Q: What surface does this antibody Fv cover on its target, a transposase from Limosilactobacillus fermentum?

The target sequence is: RFHIVSMLTQAFNQVRVAVMKQFDPNTREYRALKNSWRLYLLKSTSLNYTKEYYDRHLRQKVTMAERVGIGLDLDPQLAAGYELLQGAMTAL

The starting binder is: VH: QVQLQQSGPELVRPGASVKMSCKASGYTSTFEYMHWVKQRPGQALEWIGMIYLRAGDSTLNQKFRGKATLNVDKSSNTAYMQLSSLTSEDSAVYYCARLGSRRSYWGQGTTLTVSS VL: DIQMTQSPASLSASVGETVTITCRASENIDDTLTWYQQKQGKSPQLLVYNANSLAEGVPSRFSGSGSGTQFSLKINSLQPEDFGGYFCQHGYNLPATFGGGTKLEVK

The two are predicted to dock like this:
């Protein structure tokens, strides 16, 4: 369990950084993948969906769930990696 | 723009199980939980649980553990809820809902009648 | 679990009156309080989110207030379409429990 989750976490982060580097560092897309990256590693059912906070890197109000979704919408393989990671964390 | 279409009414006997569906259509821009809510006639709403449509990971109100099971078919964007060991206490309207901060989308409800 | 205590359970009022419905949370929920309206036989509809923000299309005679554990929904100058059910829900953590509801009836 821990070995599989660790492997998927590393693979997810490699995809995230690779996708991030496809964007100009001065873009919201780049910042969405660079900053607050630990949110992508939380169990999805723990992401609050109603409490808004101001995200200074995106310059907008978001919930934690929306913040993660914004990043995942940037690339299909990133979203697929997230789903695999979440599946491994759920198989307790 | 988001639409939730629930399956039709169910009439079942005590002790049976029932499976109802909630099909989501229309674009939701970021994150997709499907919530399930119970409402008995003249009573308050009860939060049953939620499921992440993309991965199928779910969480239940402890009150409904052993009673409700949540599943998703990712290819059809359809969430399912199964209720087991039905009793008259399970007779209610069941809603699926997409709940966020600024918006909510609710299905039309599925009426379940448990009758001997 | 966080308990939501809503009051009153029922309320009679006339068109043109101002009414207030309250919800109390058993522990702090910041501003993660949502108000819904539910007409008889219909799905709930969002009125207020984040305690005090009106949802799209909701008339300005509705207002929400509060934070922490005490919250209110105020309806100024009641209109005939305002009669029905009202309830709150917190979104602070899970389970996202609901208040017991308020039935607003015409006097």
């Amino acid at each position: 369990r821990f070995h599989i989750v660790s492997m998927l976490t590393q693979a997810f982060n490699q995809v995230r950084v690779a996708v991030m580097k496809q964007f100009d560092p001065n873009t919201r897309e780049y910042r969405a993948l660079k900053n607050s990256w630990r949110l992508y590693l939380l169990k999805s059912t723990s992401l609050n969906y109603t409490k808004e906070y101001y995200d200074r890197h995106l310059r907008q109000k978001v919930t934690m769930a929306e913040r993660v979704g914004i990043g995942l919408d940037l690339d299909p393989q990133l979203a697929a990696g997230y789903e695999l990671l979440q599946g491994a964390m759920t198989a307790l | 723009q988001v639409q939730l279409q629930q399956s039709g009414p169910e009439l079942v006997r005590p002790g049976a199980s029932v499976k109802m569906s909630c099909k989501a259509s229309g674009y939701t821009s970021t994150f997709e939980y499907m919530h399930w809510v119970k409402q008995r006639p003249g009573q308050a709403l009860e939060w049953i649980g939620m499921i992440y449509l993309r991965a199928g990971d779910s969480t239940l109100n402890q009150k409904f553990r052993g009673k409700a099971t949540l599943n998703v078919d990712k290819s059809s964007n359809t969430a399912y809820m199964q209720l087991s060991s039905l009793t008259s206490e399970d007779s209610a309207v069941y809603y699926c809902a997409r709940l966020g901060s600024r918006r909510s989308y609710w299905g039309q409800g599925t009426t379940l009648t448990v009758s001997s | 679990d966080i308990q939501m205590t809503q009051s009153p359970a029922s309320l009679s009022a006339s068109v043109g009156e101002t009414v207030t419905i309250t919800c109390r949370a058993s522990e702090n929920i910041d501003d993660t309080l949502t108000w819904y309206q539910q007409k008889q036989g219909k799905s709930p509809q969002l009125l207020v989110y984040n305690a005090n923000s009106l949802a799209e299309g909701v008339p300005s005679r509705f207002s929400g207030s509060g934070s922490g554990t005490q919250f209110s929904l105020k309806i100024n100058s009641l209109q005939p379409e305002d009669f029905g059910g009202y309830f709150c829900q917190h979104g602070y953590n899970l389970p996202a429990t609901f208040g017991g509801g308020t039935k607003l009836e015409v006097k």

A: It covers a loop from L47 to E52 and neighbouring helices bearing S44, A65, D73 and Y82. Numbering is sequential along each chain; binder residues are marked VH or VL, and the rest are the target's. All structures and binding changes here are computed, not measured in the lab.

Q: VH T30, in CDR-H1, rests against E66. Would VH T30A be expected to raise or lower binding?

A: Raise it, most likely, by a large margin, so this mutant becomes the current lead. The alanine lies against L72, and its backbone hydrogen-bonds to D73. VH R54 switches its salt bridge from D73 to E83, and VL D30 gains one with K51. The smaller side chain may let the loop settle against the helix.

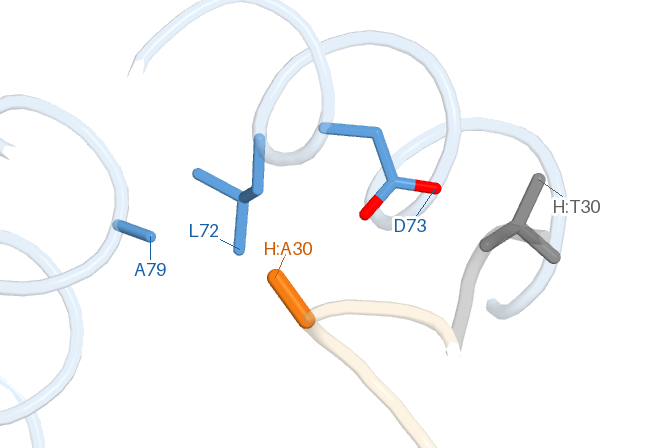
VH T30A near L72, D73 and A79, with the old binder laid onto the new pose (old side chain gray, new orange, target residues blue). Here and below, any dashes link polar atoms that lie close in one sampled model; the text counts only contacts that most of the models share.

Q: Next door, VH F31 touches S44, L47, A65, V68 and Y82. Is complex formation favoured or disfavoured by VH F31I?

A: Disfavoured, in the prediction. Isoleucine keeps A65, V68 and Y82 and adds G69 and L72, but gives up S44 and L47. The longer, flat ring probably spans this pocket better.

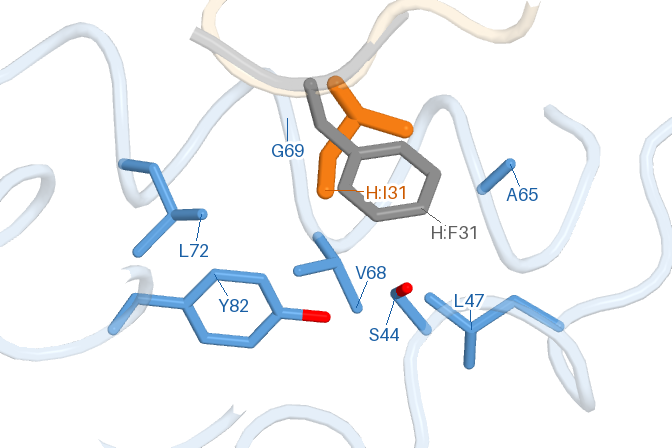
VH F31I with S44, L47, A65, V68, G69, L72 and Y82.

Q: VH M34, also in CDR-H1, has no consistent target contact. True or false: with VH M34I, the binder is no longer predicted to bind as well as the current lead.

A: True; predicted binding is far weaker, and the complex cannot be modelled reliably. Contacts don't explain this. The position usually faces the antibody core, so a branched side chain might disturb the loop's support.

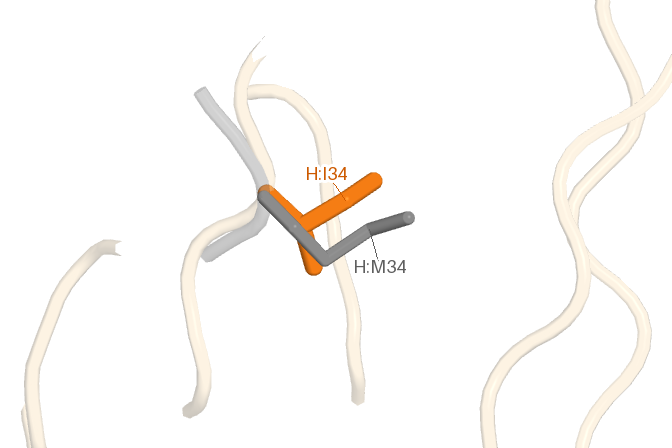
VH M34I, with no target residue near enough to draw.

Q: VH D57, in CDR-H2, hydrogen-bonds to S44 and T90 and touches Q86. VL T34, in CDR-L1, has no stable contact. Is VH D57R with VL T34D predicted to raise or lower binding?

A: Lower it sharply, most likely, and no dependable pose emerges. Arginine may be too long for the aspartate's site, or the new VL charge may unsettle the chain pairing. The effects can't be separated.

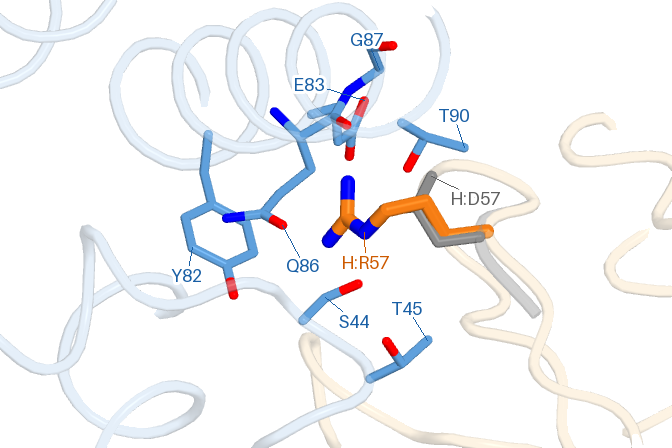
VH D57R laid onto the earlier pose, near S44, T45, Y82, E83, Q86, G87 and T90.

Q: VH S101, in CDR-H3, touches T50, hydrogen-bonds to E52 and pairs backbones with Y49. Does VH S101F favour or disfavour the complex?

A: It is predicted to disfavour it strongly, leaving the binder's placement uncertain. A rigid, nonpolar ring probably fits poorly beside the acidic E52, and it cannot replace the hydroxyl's hydrogen bond.

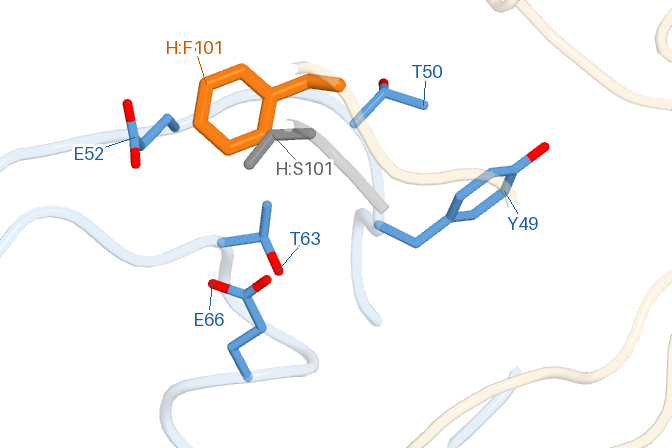
VH S101F with Y49, T50, E52, T63 and E66.

Q: VH S29, in CDR-H1, hydrogen-bonds to D73, and VH L99, in CDR-H3, leans on Y49. True or false: VH S29K with VH L99I is expected to bind less well than the current lead.

A: True, as modelled. The lysine only grazes D73 despite their opposite charges, the isoleucine still meets Y49, and VH F31 loses V68. The missing hydrogen bond is a plausible cause, though either mutation could be responsible.

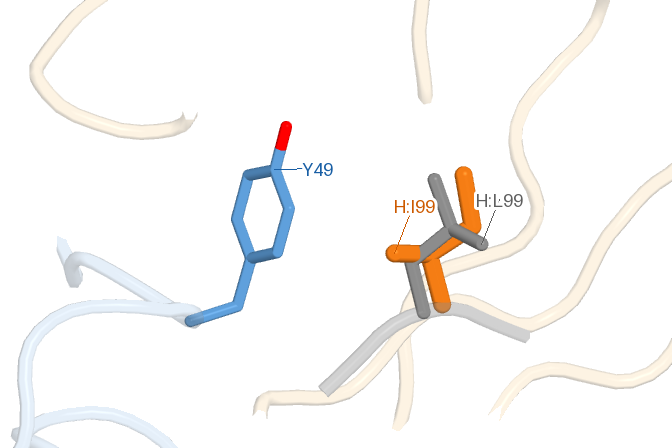
VH L99I beside Y49.

Q: VH Y33, in CDR-H1, touches S44, T45 and Y49 and hydrogen-bonds to the backbone of S44 and L47. VL T32, in CDR-L1, touches K51. Would VH Y33F with VL T32V be expected to raise or lower binding?

A: Raise it, most likely, and both mutations enter the current lead. Phenylalanine keeps the ring's packing without the hydrogen bonds, while valine touches T50 as well as K51. VL D31 loses its salt bridge to K51. Burying a hydroxyl costs it its bonds to water, so nonpolar packing may pay better here, but neither mutation can be credited alone.

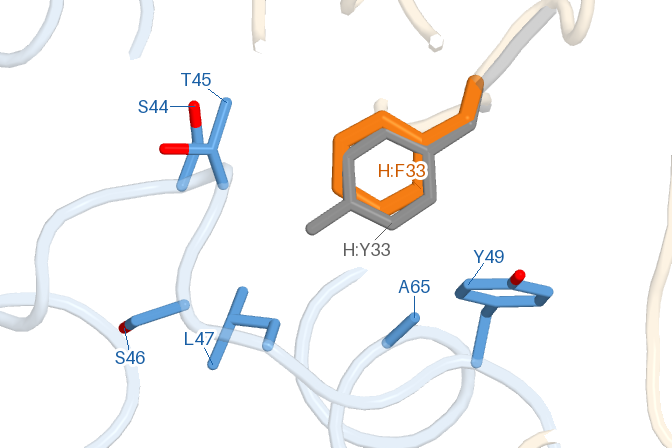
VH Y33F with S44, T45, S46, L47, Y49 and A65.

Q: VH F31 still sits between L47 and Y82, and VH S101 against T50 and E52. Is the complex favoured or disfavoured by VH F31L with VH S101R?

A: Disfavoured, computationally. Arginine forms salt bridges with E52 and E66 and a hydrogen bond to the K61 backbone. Leucine, however, touches only A65, V68 and G69, and VH F33 loses Y49. Exposed salt bridges may not repay that lost packing, which would fit VH F31I, though arginine's own effect is unknown.

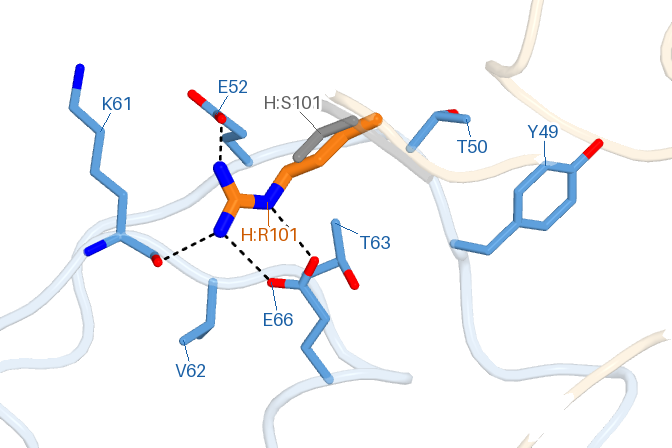
VH S101R with Y49, T50, E52, K61, V62, T63 and E66.

Q: VH D57 bonds to S44 and T90, and the backbone of VL G91, in CDR-L3, bonds to N48. True or false: VH D57G with VL G91L falls short of the current lead.

A: True; it is expected to bind much less well. The binder adopts a different pose, with the new glycine making no lasting contact and the leucine backbone bonding to Q60. Losing the aspartate's bonds, crowding the target loop, or both could explain it.

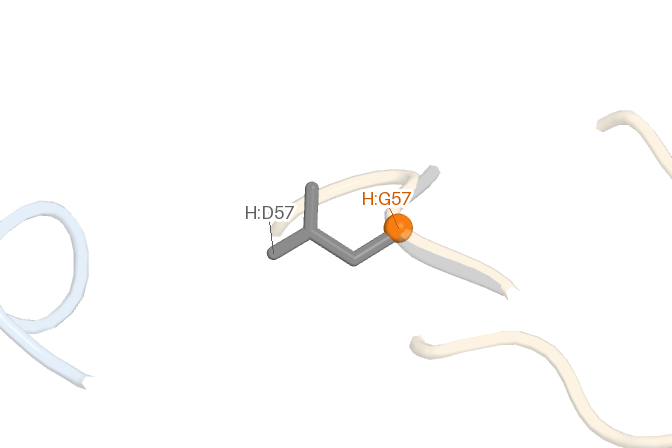
VH D57G, with the old binder laid onto the new pose and no target residue near enough to draw.

Q: VH R54, in CDR-H2, rests on E83 and forms a salt bridge with it. Is VH R54Q expected to raise or lower binding?

A: Neither; predicted binding is about unchanged, and the current lead keeps arginine. Glutamine still lies against E83 without the charge pairing, suggesting that this salt bridge adds little.

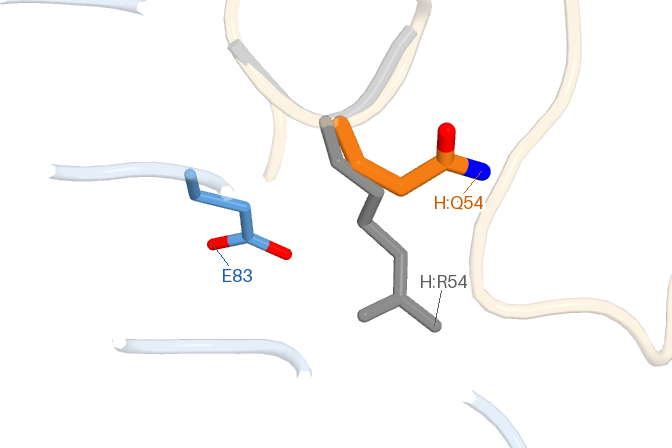
VH R54Q beside E83.

Q: VL V32 touches T50 and K51. Is complex formation favoured or disfavoured by VL V32N?

A: Disfavoured, by the prediction. Asparagine keeps both contacts and adds a hydrogen bond to T50, but VH F33 loses Y49. The new bond may not cover the cost of stripping water from an amide.

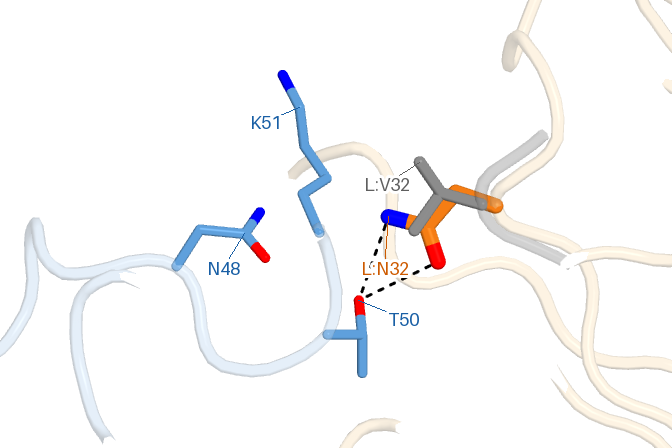
VL V32N with N48, T50 and K51.

Q: VL G91 meets N48 through its backbone. True or false: VL G91Q alone is predicted to bind less well than the current lead.

A: True, and the predicted drop is large. Glutamine finds no consistent contact, the pose shifts, and VH S29 and VH A30 lose their hold on the L72 and D73 patch. Along with the VL G91L mutant, this suggests there is little room for a side chain.

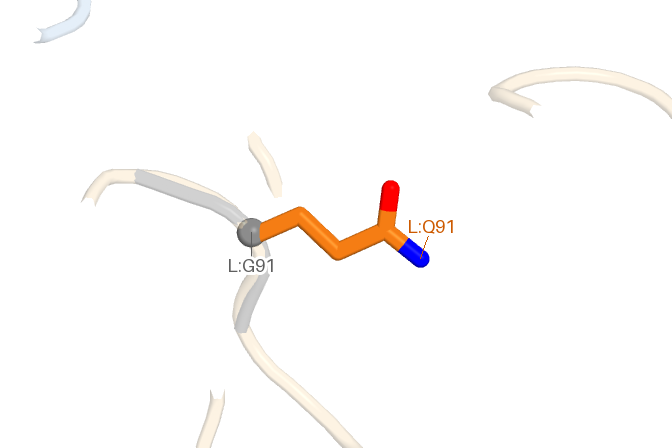
VL G91Q, with the old binder laid onto the new pose and no target residue near enough to draw.

Q: VH T59, in CDR-H2, touches T45. Is VH T59V predicted to raise or lower binding?

A: Neither; it is expected to leave binding much the same, so threonine stays. The similarly shaped valine also touches T45, implying that the hydroxyl matters little.

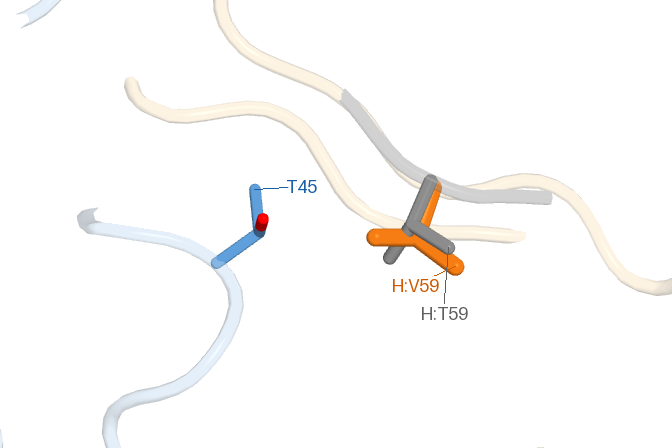
VH T59V beside T45.

Q: VH L99 lies against Y49. Does VH L99Y favour or disfavour the complex?

A: It is computed to disfavour it. Tyrosine still meets Y49, and VL L94 now does too, but the framework residue VH K74 loses a salt bridge to E83. The larger ring might nudge the binder, though the contacts give no clear explanation.

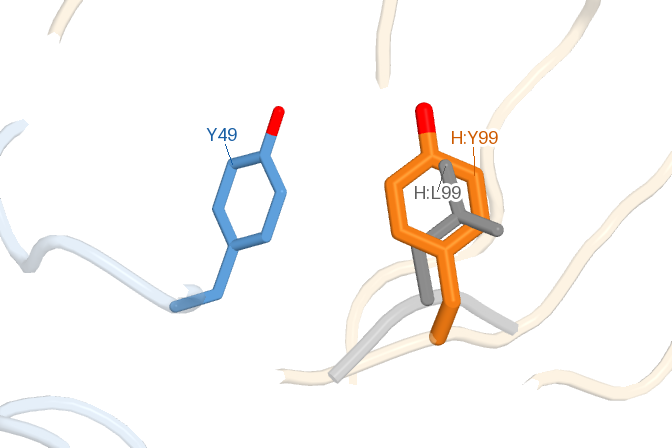
VH L99Y beside Y49.

Q: VH F31 occupies its pocket, and VH Y52, in CDR-H2, touches S44, Y82 and Q86. True or false: VH F31Y with VH Y52R is expected to bind less well than the current lead.

A: True; modelled binding is far weaker. The new tyrosine touches A65, E66 and G69, keeping only A65 of the old pocket. Arginine hydrogen-bonds to S44 but leaves Y82 and Q86. VH F33 also loses Y49, and VH R54 loses E83. Lost aromatic packing is the likely cause, though its share between the mutations is unclear.

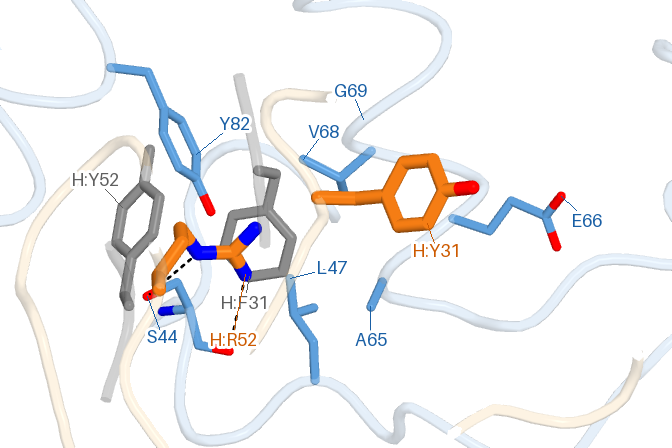
VH F31Y and VH Y52R with S44, L47, A65, E66, V68, G69 and Y82.

Q: Which design comes out best overall?

A: The one carrying VH T30A, VH Y33F and VL T32V. Its interface is modelled with confidence, and it is predicted to bind far better than the starting binder.

Its sequence is: VH: QVQLQQSGPELVRPGASVKMSCKASGYTSAFEFMHWVKQRPGQALEWIGMIYLRAGDSTLNQKFRGKATLNVDKSSNTAYMQLSSLTSEDSAVYYCARLGSRRSYWGQGTTLTVSS VL: DIQMTQSPASLSASVGETVTITCRASENIDDVLTWYQQKQGKSPQLLVYNANSLAEGVPSRFSGSGSGTQFSLKINSLQPEDFGGYFCQHGYNLPATFGGGTKLEVK

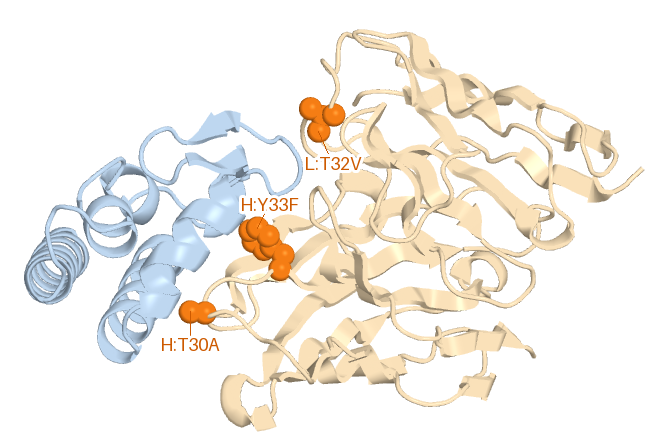
The whole final complex, with the target pale blue, the binder pale orange and the changed side chains as orange spheres.

Q: What does this target want from a binder?

A: The predictions favour a small residue at VH 30 against L72 and D73, and phenylalanine at VH 31 in the pocket lined by L47, A65, V68 and Y82. Around the target loop, they favour leucine at VH 99 against Y49, glycine at VL 91 beside N48, and the nonpolar pair VH F33 and VL V32.

The best design also keeps VH Y52 on Y82, and short polar side chains for hydrogen bonds: VH S29 to D73, VH D57 to S44 and T90, and VH S101 to E52. Of these, only VH S101 is mutated alone. VH 54 tolerates glutamine, and VH 59 valine.

The predictions argue against bulk at VL 91, aromatic rings at VH 99 or VH 101, asparagine at VL 32, and isoleucine in place of VH M34. They also discourage trading aromatic packing for extra salt bridges or hydrogen bonds.